Biochemist: The target is a response regulator from Mucilaginibacter, possibly just one domain of it: MIANPLNVLLIDDDFLNNYISTKFIQRYFTNSNITSCLNGKIAIDLLADNKAKQPEFNYDYIFLDLNMPVMNGWEFLDQYTFLKIDPTVKSNLFLLTSSIHKDDVSKASKYPLIKEFITKPLYSEKIMEIFNVAQLSDSN

The starting minibinder is: DESEEAAALLRRLLELVERGDPDNDEEVIRLYHRIQGFGPFGRRMSRRILQRFIRRDMRDIRFVL

In silico complex, binder last:
Amino acid sequence: MIANPLNVLLIDDDFLNNYISTKFIQRYFTNSNITSCLNGKIAIDLLADNKAKQPEFNYDYIFLDLNMPVMNGWEFLDQYTFLKIDPTVKSNLFLLTSSIHKDDVSKASKYPLIKEFITKPLYSEKIMEIFNVAQLSDSN
Amino acid sequence: DESEEAAALLRRLLELVERGDPDNDEEVIRLYHRIQGFGPFGRRMSRRILQRFIRRDMRDIRFVL
């Protein structure tokens, strides 16, 4: 049964956050397809391959950690933009951080594709807010 | 010791997450931060433990290598 799958990409070397996020997303979105990349290089290679082979596909949500080995979140954003992975901004991209620092907020302003900062862990209440559960309780 | 404490915290966190009761979400958050308070050690320990559980019963996450 895959009538309306939610495609989510987690780019985070934090296994515990990946686990918590997955369980909490699937609590409310049982048809979700969740992919996890443990650094930015793996993620950018995956997205470039998708663009070449499945150009109509896009993730609905991307959660990007800033502090990762090999390719950090900022380096990922630079490659994401340079390679025109999502030139029409179809994916909703959010930053993950253990704590919000002023330098990160200032730097993020240079990347208009970033929707919001989220403090880890990604859990049920925040997921409900982000994934637009308000539509389930829209005005009647 | 710290290893036993970290493992106990992680087992408690895993139990609460598997229950899926929103009333426990604040405790899950506190446990996450306590485990991360062990720094790189806590993250490596969590990774090792979770990788074993993921291989046994976690088809809900697709890890790309």

Structural biologist: Nothing here is measured; the structures and outcomes are all computed predictions.

Biochemist: What do the binder changes L10D, D21Q, I61V and V64F do?

Structural biologist: L10 touches target L16, I61 meets target T22 and S36, and D21 has no steady partner. V64 pairs its backbone with target S36 and contacts C37 and I42. The candidate is expected to hurt badly. No reliable complex emerges, though a charge beside the target's nonpolar L16 is one plausible cost.

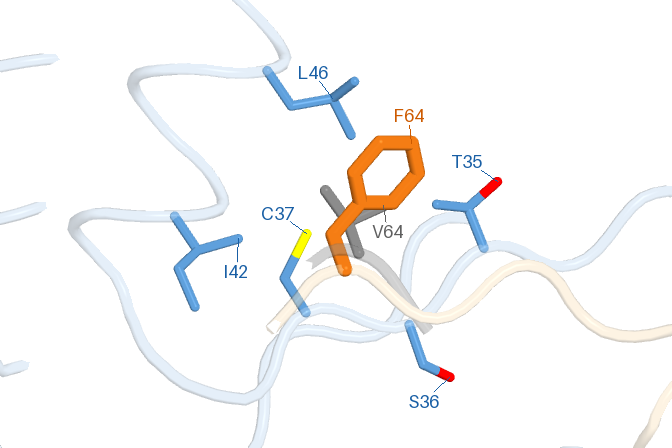
V64F near target S36, C37 and I42, with the old side chain gray, the new one orange and target residues blue. Each close-up shows one of several predicted models, with close polar atoms joined by dashes; the text follows the consensus of the predictions, so the two can differ.

Biochemist: What about E18L, D25Y, V28T and F63S?

Structural biologist: E18 and D25 form salt bridges with target K23 and R27, V28 grazes target I20 and F24, and F63 rests against target F15, S36 and L38. These changes are expected to reduce affinity sharply. The binder's placement becomes uncertain, perhaps because it gives up both charge pairing and hydrophobic surface.

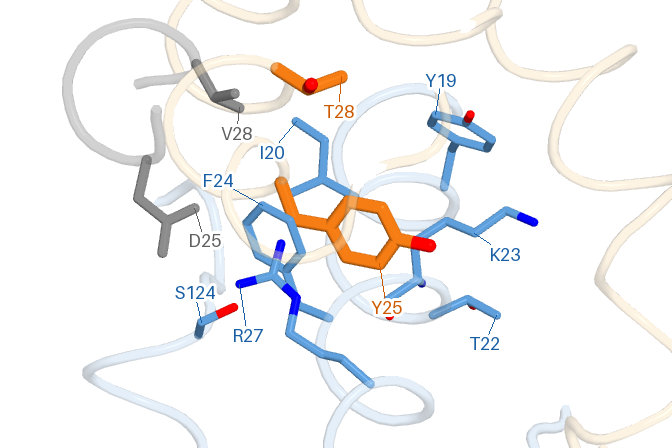
D25Y and V28T, overlaid on the earlier pose, near target I20, F24 and R27.

Biochemist: And L14F, Y32L and I35M?

Structural biologist: L14 touches target Y19, and I35 target L16. Y32 hydrogen-bonds to target D14 while lying against L16, N17, I20, K120 and P121. This is expected to hurt greatly. There is no dependable pose, but leucine may cover that broad site less well than a ring.

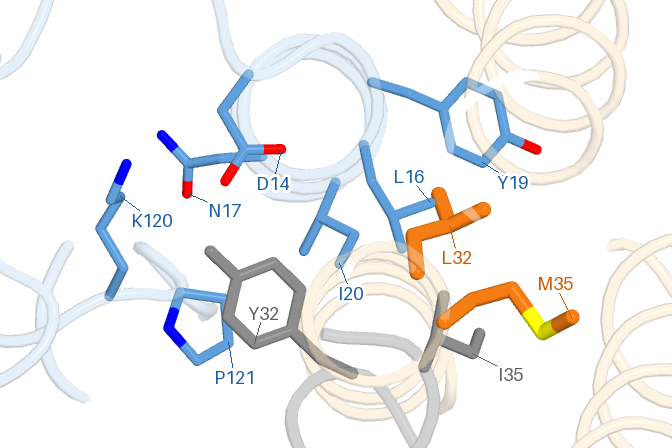
Y32L and I35M, overlaid on the earlier pose, near target D14, L16 and I20.

Biochemist: How do Y32F, H33V, D60N and F63Y fare?

Structural biologist: Besides the rings already described, this replaces H33, which hydrogen-bonds to the backbone of target K120, and D60, which pairs with target K23. It is expected to reduce affinity severely. No clear binding mode remains, possibly because several polar links go at once.

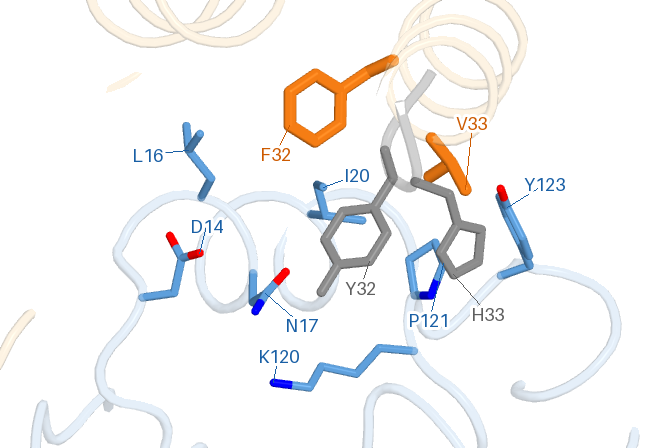
Y32F and H33V beside target D14, K120 and P121.

Biochemist: What happens with L13S, G20F, M58R and F63I?

Structural biologist: L13 contacts target L16 and I20, G20 brushes target R27, M58 meets target Y19 and K23, and F63 covers target F15. The set is expected to hurt considerably. The pose is unresolved, though serine seems a poor partner for the hydrophobic patch beneath it.

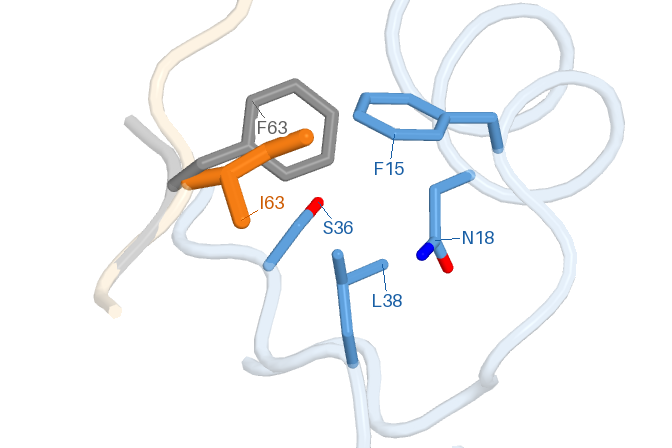
F63I near target F15, S36 and L38.

Biochemist: Suppose only Y32F and V64F change?

Structural biologist: Y32 supplies the hydroxyl that bonds to target D14, and V64 sits against target C37 and I42. The pair is expected to reduce affinity steeply. Without a trustworthy complex, I cannot separate the missing hydroxyl from the added bulk.

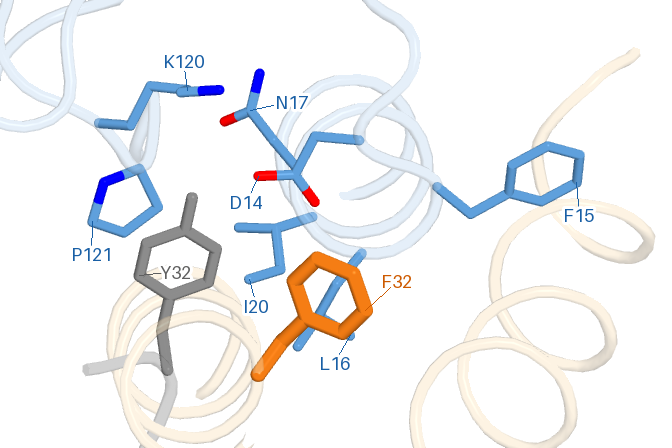
Y32F, overlaid on the earlier pose, near target D14, L16 and P121.

Biochemist: What of L10M, V17W and L50A?

Structural biologist: L10 touches target L16, V17 meets target Y19 and K23, and L50 spans target F15, L16 and Y19. This is expected to hurt badly. M10 keeps its contact and W17 adds target F24 and R27, but A50 disengages and binder E18 loses its salt bridge. The added reach probably cannot repay those losses.

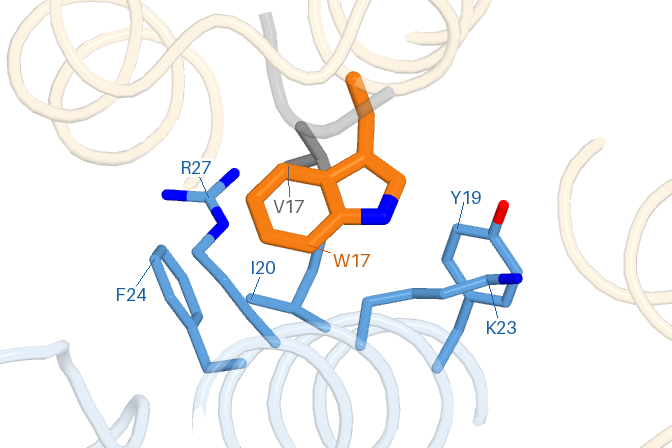
V17W among target Y19, K23, F24 and R27.

Biochemist: How about G20N, R56P and L65N?

Structural biologist: G20 and L65 only skim target R27 and I42, respectively, and R56 has no regular partner. The candidate is expected to help, and becomes the running best. N20 hydrogen-bonds to target R27, binder P22 also meets that arginine, and V28 settles onto target I20 and F24. An amide suits arginine's hydrogen-bond donors, although the other changes may contribute through loop shape.

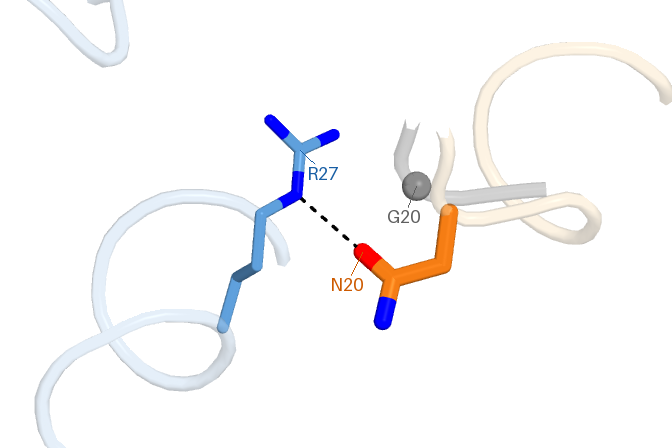
G20N beside target R27.

Biochemist: From there, what do L14S, E18Y, P22E and Q36H do?

Structural biologist: L14 and E18 engage target Y19, and E18 also pairs with target K23. P22 touches target R27, and Q36 bonds to target D14. The changes are expected to reduce affinity, so they are dropped. E22 gains a hydrogen bond to target Y28 and H36 keeps the existing one, but S14 and Y18 hardly reach target Y19. That loosening and the lost salt bridge likely outweigh the gains.

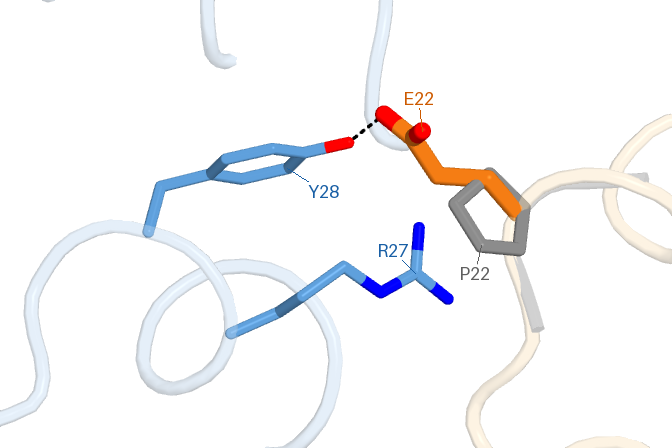
P22E near target R27 and Y28.

Biochemist: And Y32F, M58D, R62Y and F63V?

Structural biologist: Y32 bonds to target D14, and M58 now lacks a steady contact. R62 pairs its backbone with target I34 and S36, while F63 touches target F15, S36 and L38. This is expected to enhance affinity and becomes the running best.

F32 loses target D14 but keeps its other neighbors. The binder strand shifts: D60 pairs with target L38, Y62 with target S36 and V64 with target I34, while V63 touches target T35. The new alignment may explain the gain, but no change is isolated, and Y32F also appears in earlier losing candidates.

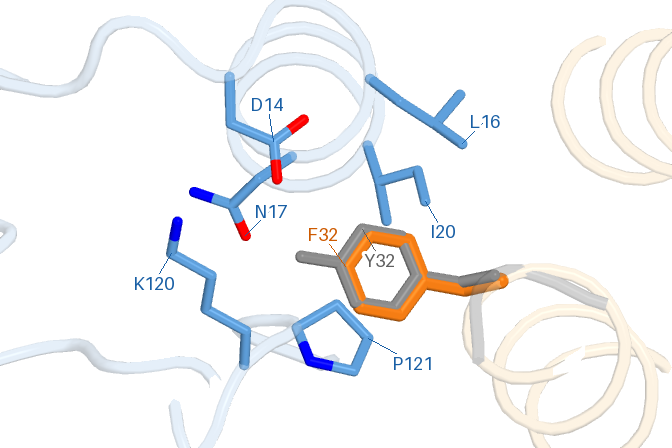
Y32F among target D14, L16, I20 and P121.

Biochemist: What follows from adding D25E and V64F?

Structural biologist: D25 touches target F24, pairs with R27 and hydrogen-bonds to S124. V64 now lies against target T22. The pair is expected to help, and both join the running best. The longer E25 keeps its links and adds target Y123 and the backbone of S124, while F64 packs against target T22 and I34. The shifted strand may accommodate a ring that fares poorly in the starting design, though either change could drive the gain.

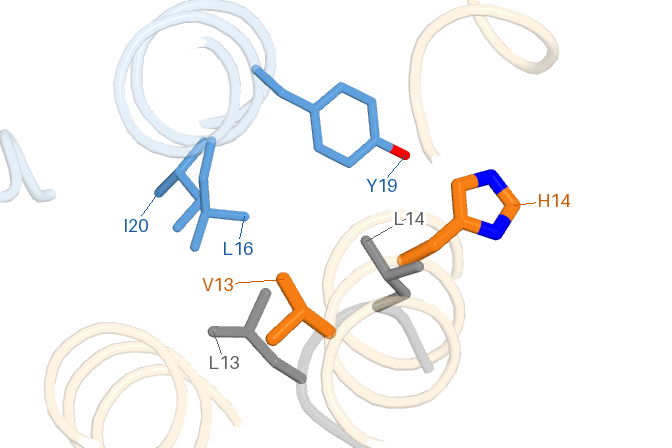
L13V and L14H, from a separate candidate, near target L16, Y19 and I20.

Biochemist: What about N20D, E25W, F32Y and I35W?

Structural biologist: Before that, one candidate belongs ahead of D25E and V64F, and is compared with the running best that lacks them: L10Q, L13V, L14H and E18H. L10 and L13 cover target L16, L14 meets target Y19, and E18 pairs with target K23. It is expected to hurt greatly and is dropped. V13 holds its contacts and H14 bonds to target Y19, but Q10 and H18 largely disengage, which is the likely cost. D25E and V64F then follow as described.

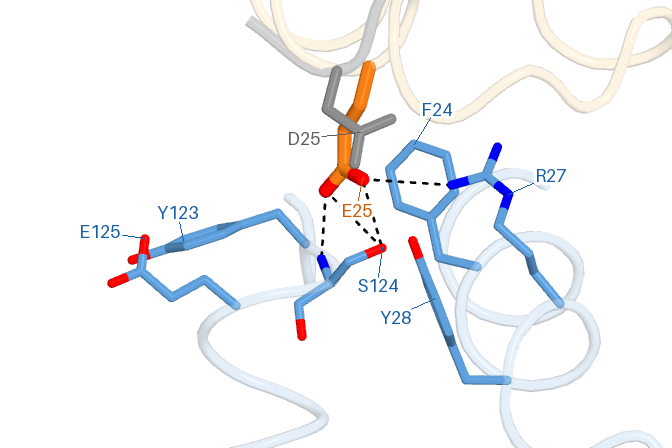
D25E near target F24, R27, Y123 and S124.

Biochemist: With those two in place, then, how do N20D, E25W, F32Y and I35W fare?

Structural biologist: N20 and E25 hold target R27, and F32 and I35 share target L16. The set is expected to reduce affinity markedly. D20 gains a salt bridge and Y32 bonds to target D14, but W25 lacks the glutamate's polar links, and binder L13 and Y32 lose target I20. Those losses may dominate.

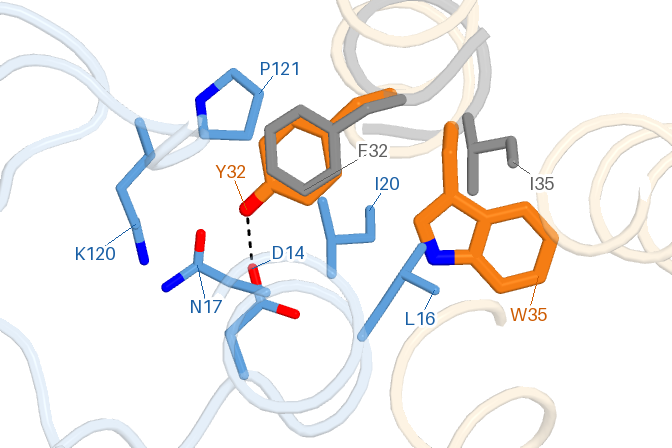
F32Y and I35W near target D14, L16 and I20.

Biochemist: And E25H, S46V and R47W?

Structural biologist: E25 links target R27 and S124, S46 touches target L16, and R47 lies on target F15. This is expected to hurt severely. The binder has no convincing placement; removing the acid beside the target's arginine is one possible cause.

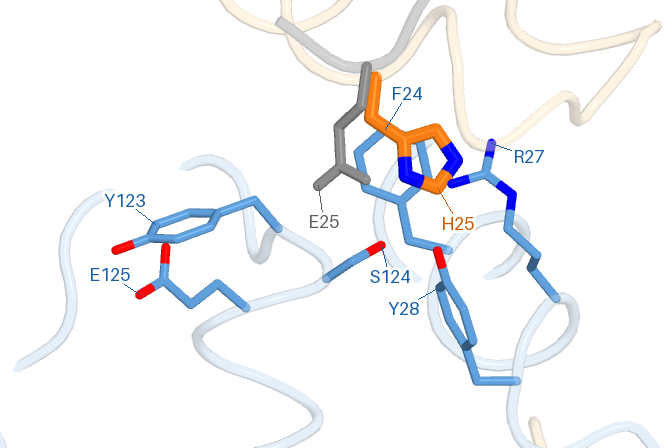
E25H, overlaid on the earlier pose, near target F24, R27 and S124.

Biochemist: What do L10K, I35V and I54S do?

Structural biologist: L10 and I35 contact target L16, and I54 contacts target Y19. They are expected to reduce affinity greatly. V35 keeps its contact, but K10 and S54 let go, and binder S46 and L50 also lose target L16. Polar replacements seem to thin the hydrophobic cover.

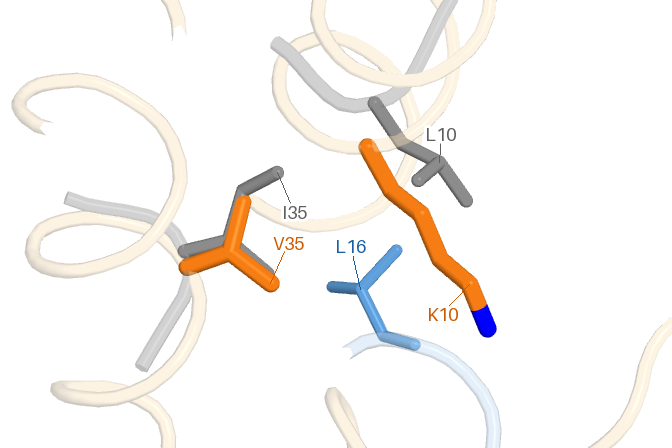
I35V and L10K around target L16.

Biochemist: How about V28I, R43L, Y62N and F64Y?

Structural biologist: V28 meets target I20 and F24, and R43 has no steady partner. Y62 covers target F15 and L38, and F64 covers target T22 and I34. The candidate is expected to hurt badly. I28 keeps its neighbors and L43 touches target D14, but the strand slides, pairing Y64 with target S36 and L38. Losing the ring at binder position 62 may undermine the favored alignment.

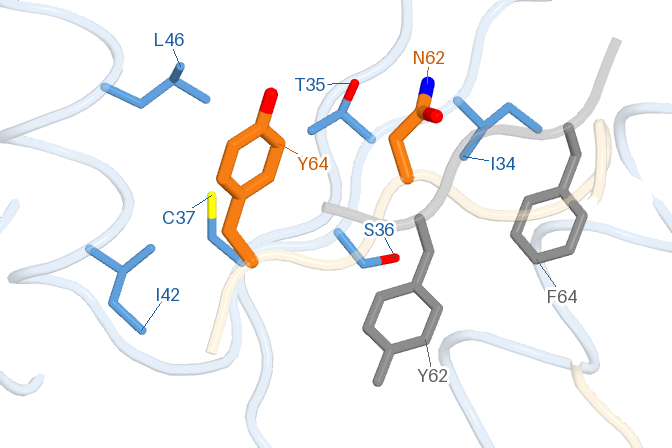
F64Y and Y62N near target I34, S36 and I42, with the old binder overlaid on the new pose.

Biochemist: What happens with L10I, L13Q and F64I?

Structural biologist: Both leucines touch target L16, and F64 pairs its backbone with target I34. These changes are expected to reduce affinity sharply. I10 loses contact, Q13 puts a polar group against target L16 and I20, and I64 moves toward target Y19 and Q26. Poorer packing and the lost strand pairing probably both matter.

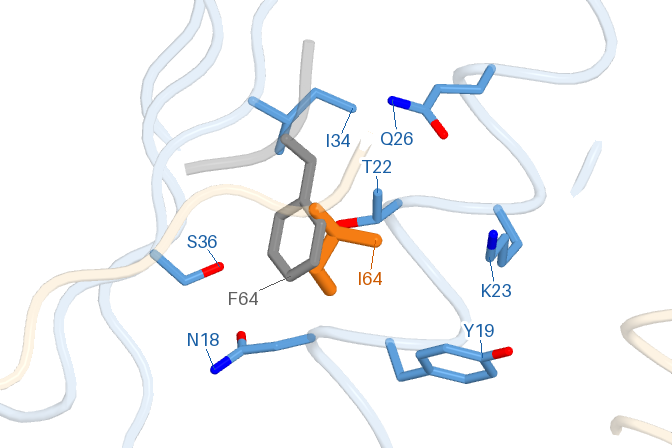
F64I near target Y19, T22, Q26 and I34.

Biochemist: And R47K, Q51V and F64Y?

Structural biologist: R47 and Q51 flank target F15, while F64 rests on target T22 and I34. This is expected to hurt considerably. K47 and Y64 retain their contacts, V51 loses its own, and binder R43 pairs with target D14 while approaching the like-charged K120. These shifts do not clearly explain so large an effect.

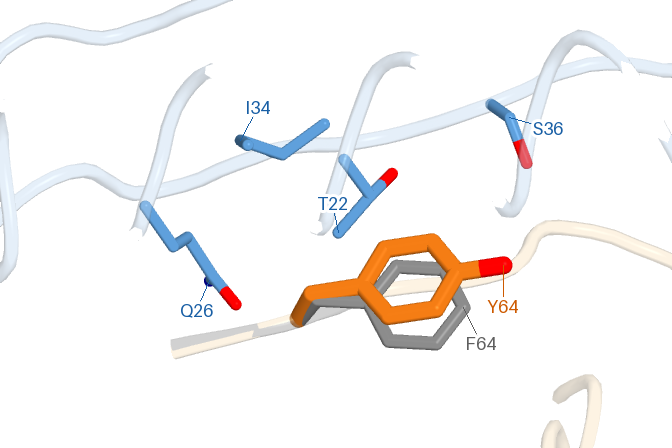
F64Y beside target T22, Q26 and I34.

Biochemist: What of L14D and I54L?

Structural biologist: Both original residues lie against target Y19. The pair is expected to reduce affinity steeply. D14 on the binder hydrogen-bonds to that tyrosine, L54 turns to target F15, and binder Q51 loses its contact there. A hydrogen bond may be a poor substitute for nonpolar packing around the tyrosine ring.

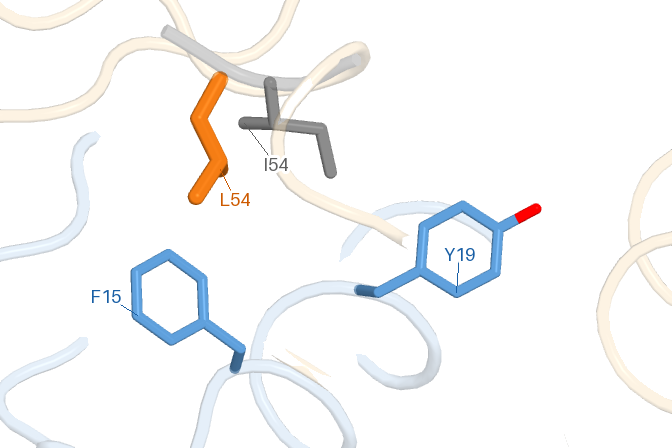
I54L near target F15 and Y19.

Biochemist: Which design is best overall?

Structural biologist: It carries G20N, D25E, Y32F, R56P, M58D, R62Y, F63V, V64F and L65N, which together are expected to enhance affinity greatly over the start, with a confidently predicted interface: DESEEAAALLRRLLELVERNDPDNEEEVIRLFHRIQGFGPFGRRMSRRILQRFIRPDDRDIYVFN

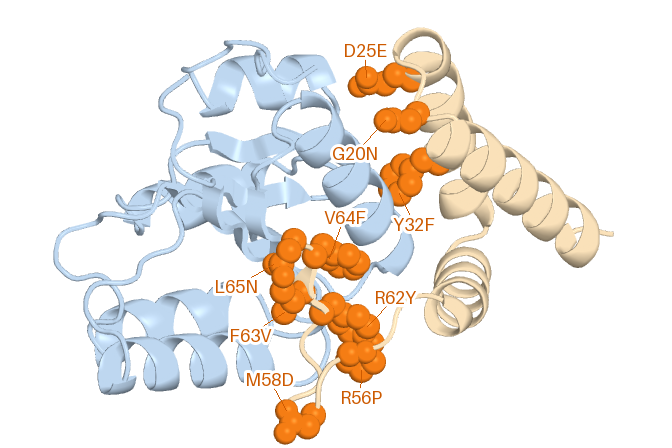
The final complex, with the target pale blue, the binder pale orange and side chains that differ from the start as orange spheres.

Biochemist: So what does this target want from a binder?

Structural biologist: The predictions favor hydrophobic cover over target F15, L16, Y19 and I20, supplied by binder L10, L13, L14, I35, L50 and I54, with a ring at position 32. At the polar edge, they favor binder N20 and E25 around target R27, with the glutamate also reaching target S124. They also favor a strand paired with target I34 and S36, carrying binder Y62 and F64.

They disfavor polar or small replacements in the hydrophobic patch, loss of the acid at binder position 25, and disruption of that strand alignment. Because the changes come in groups, these preferences are inferences, and a side chain's value can depend on how its neighbors position it.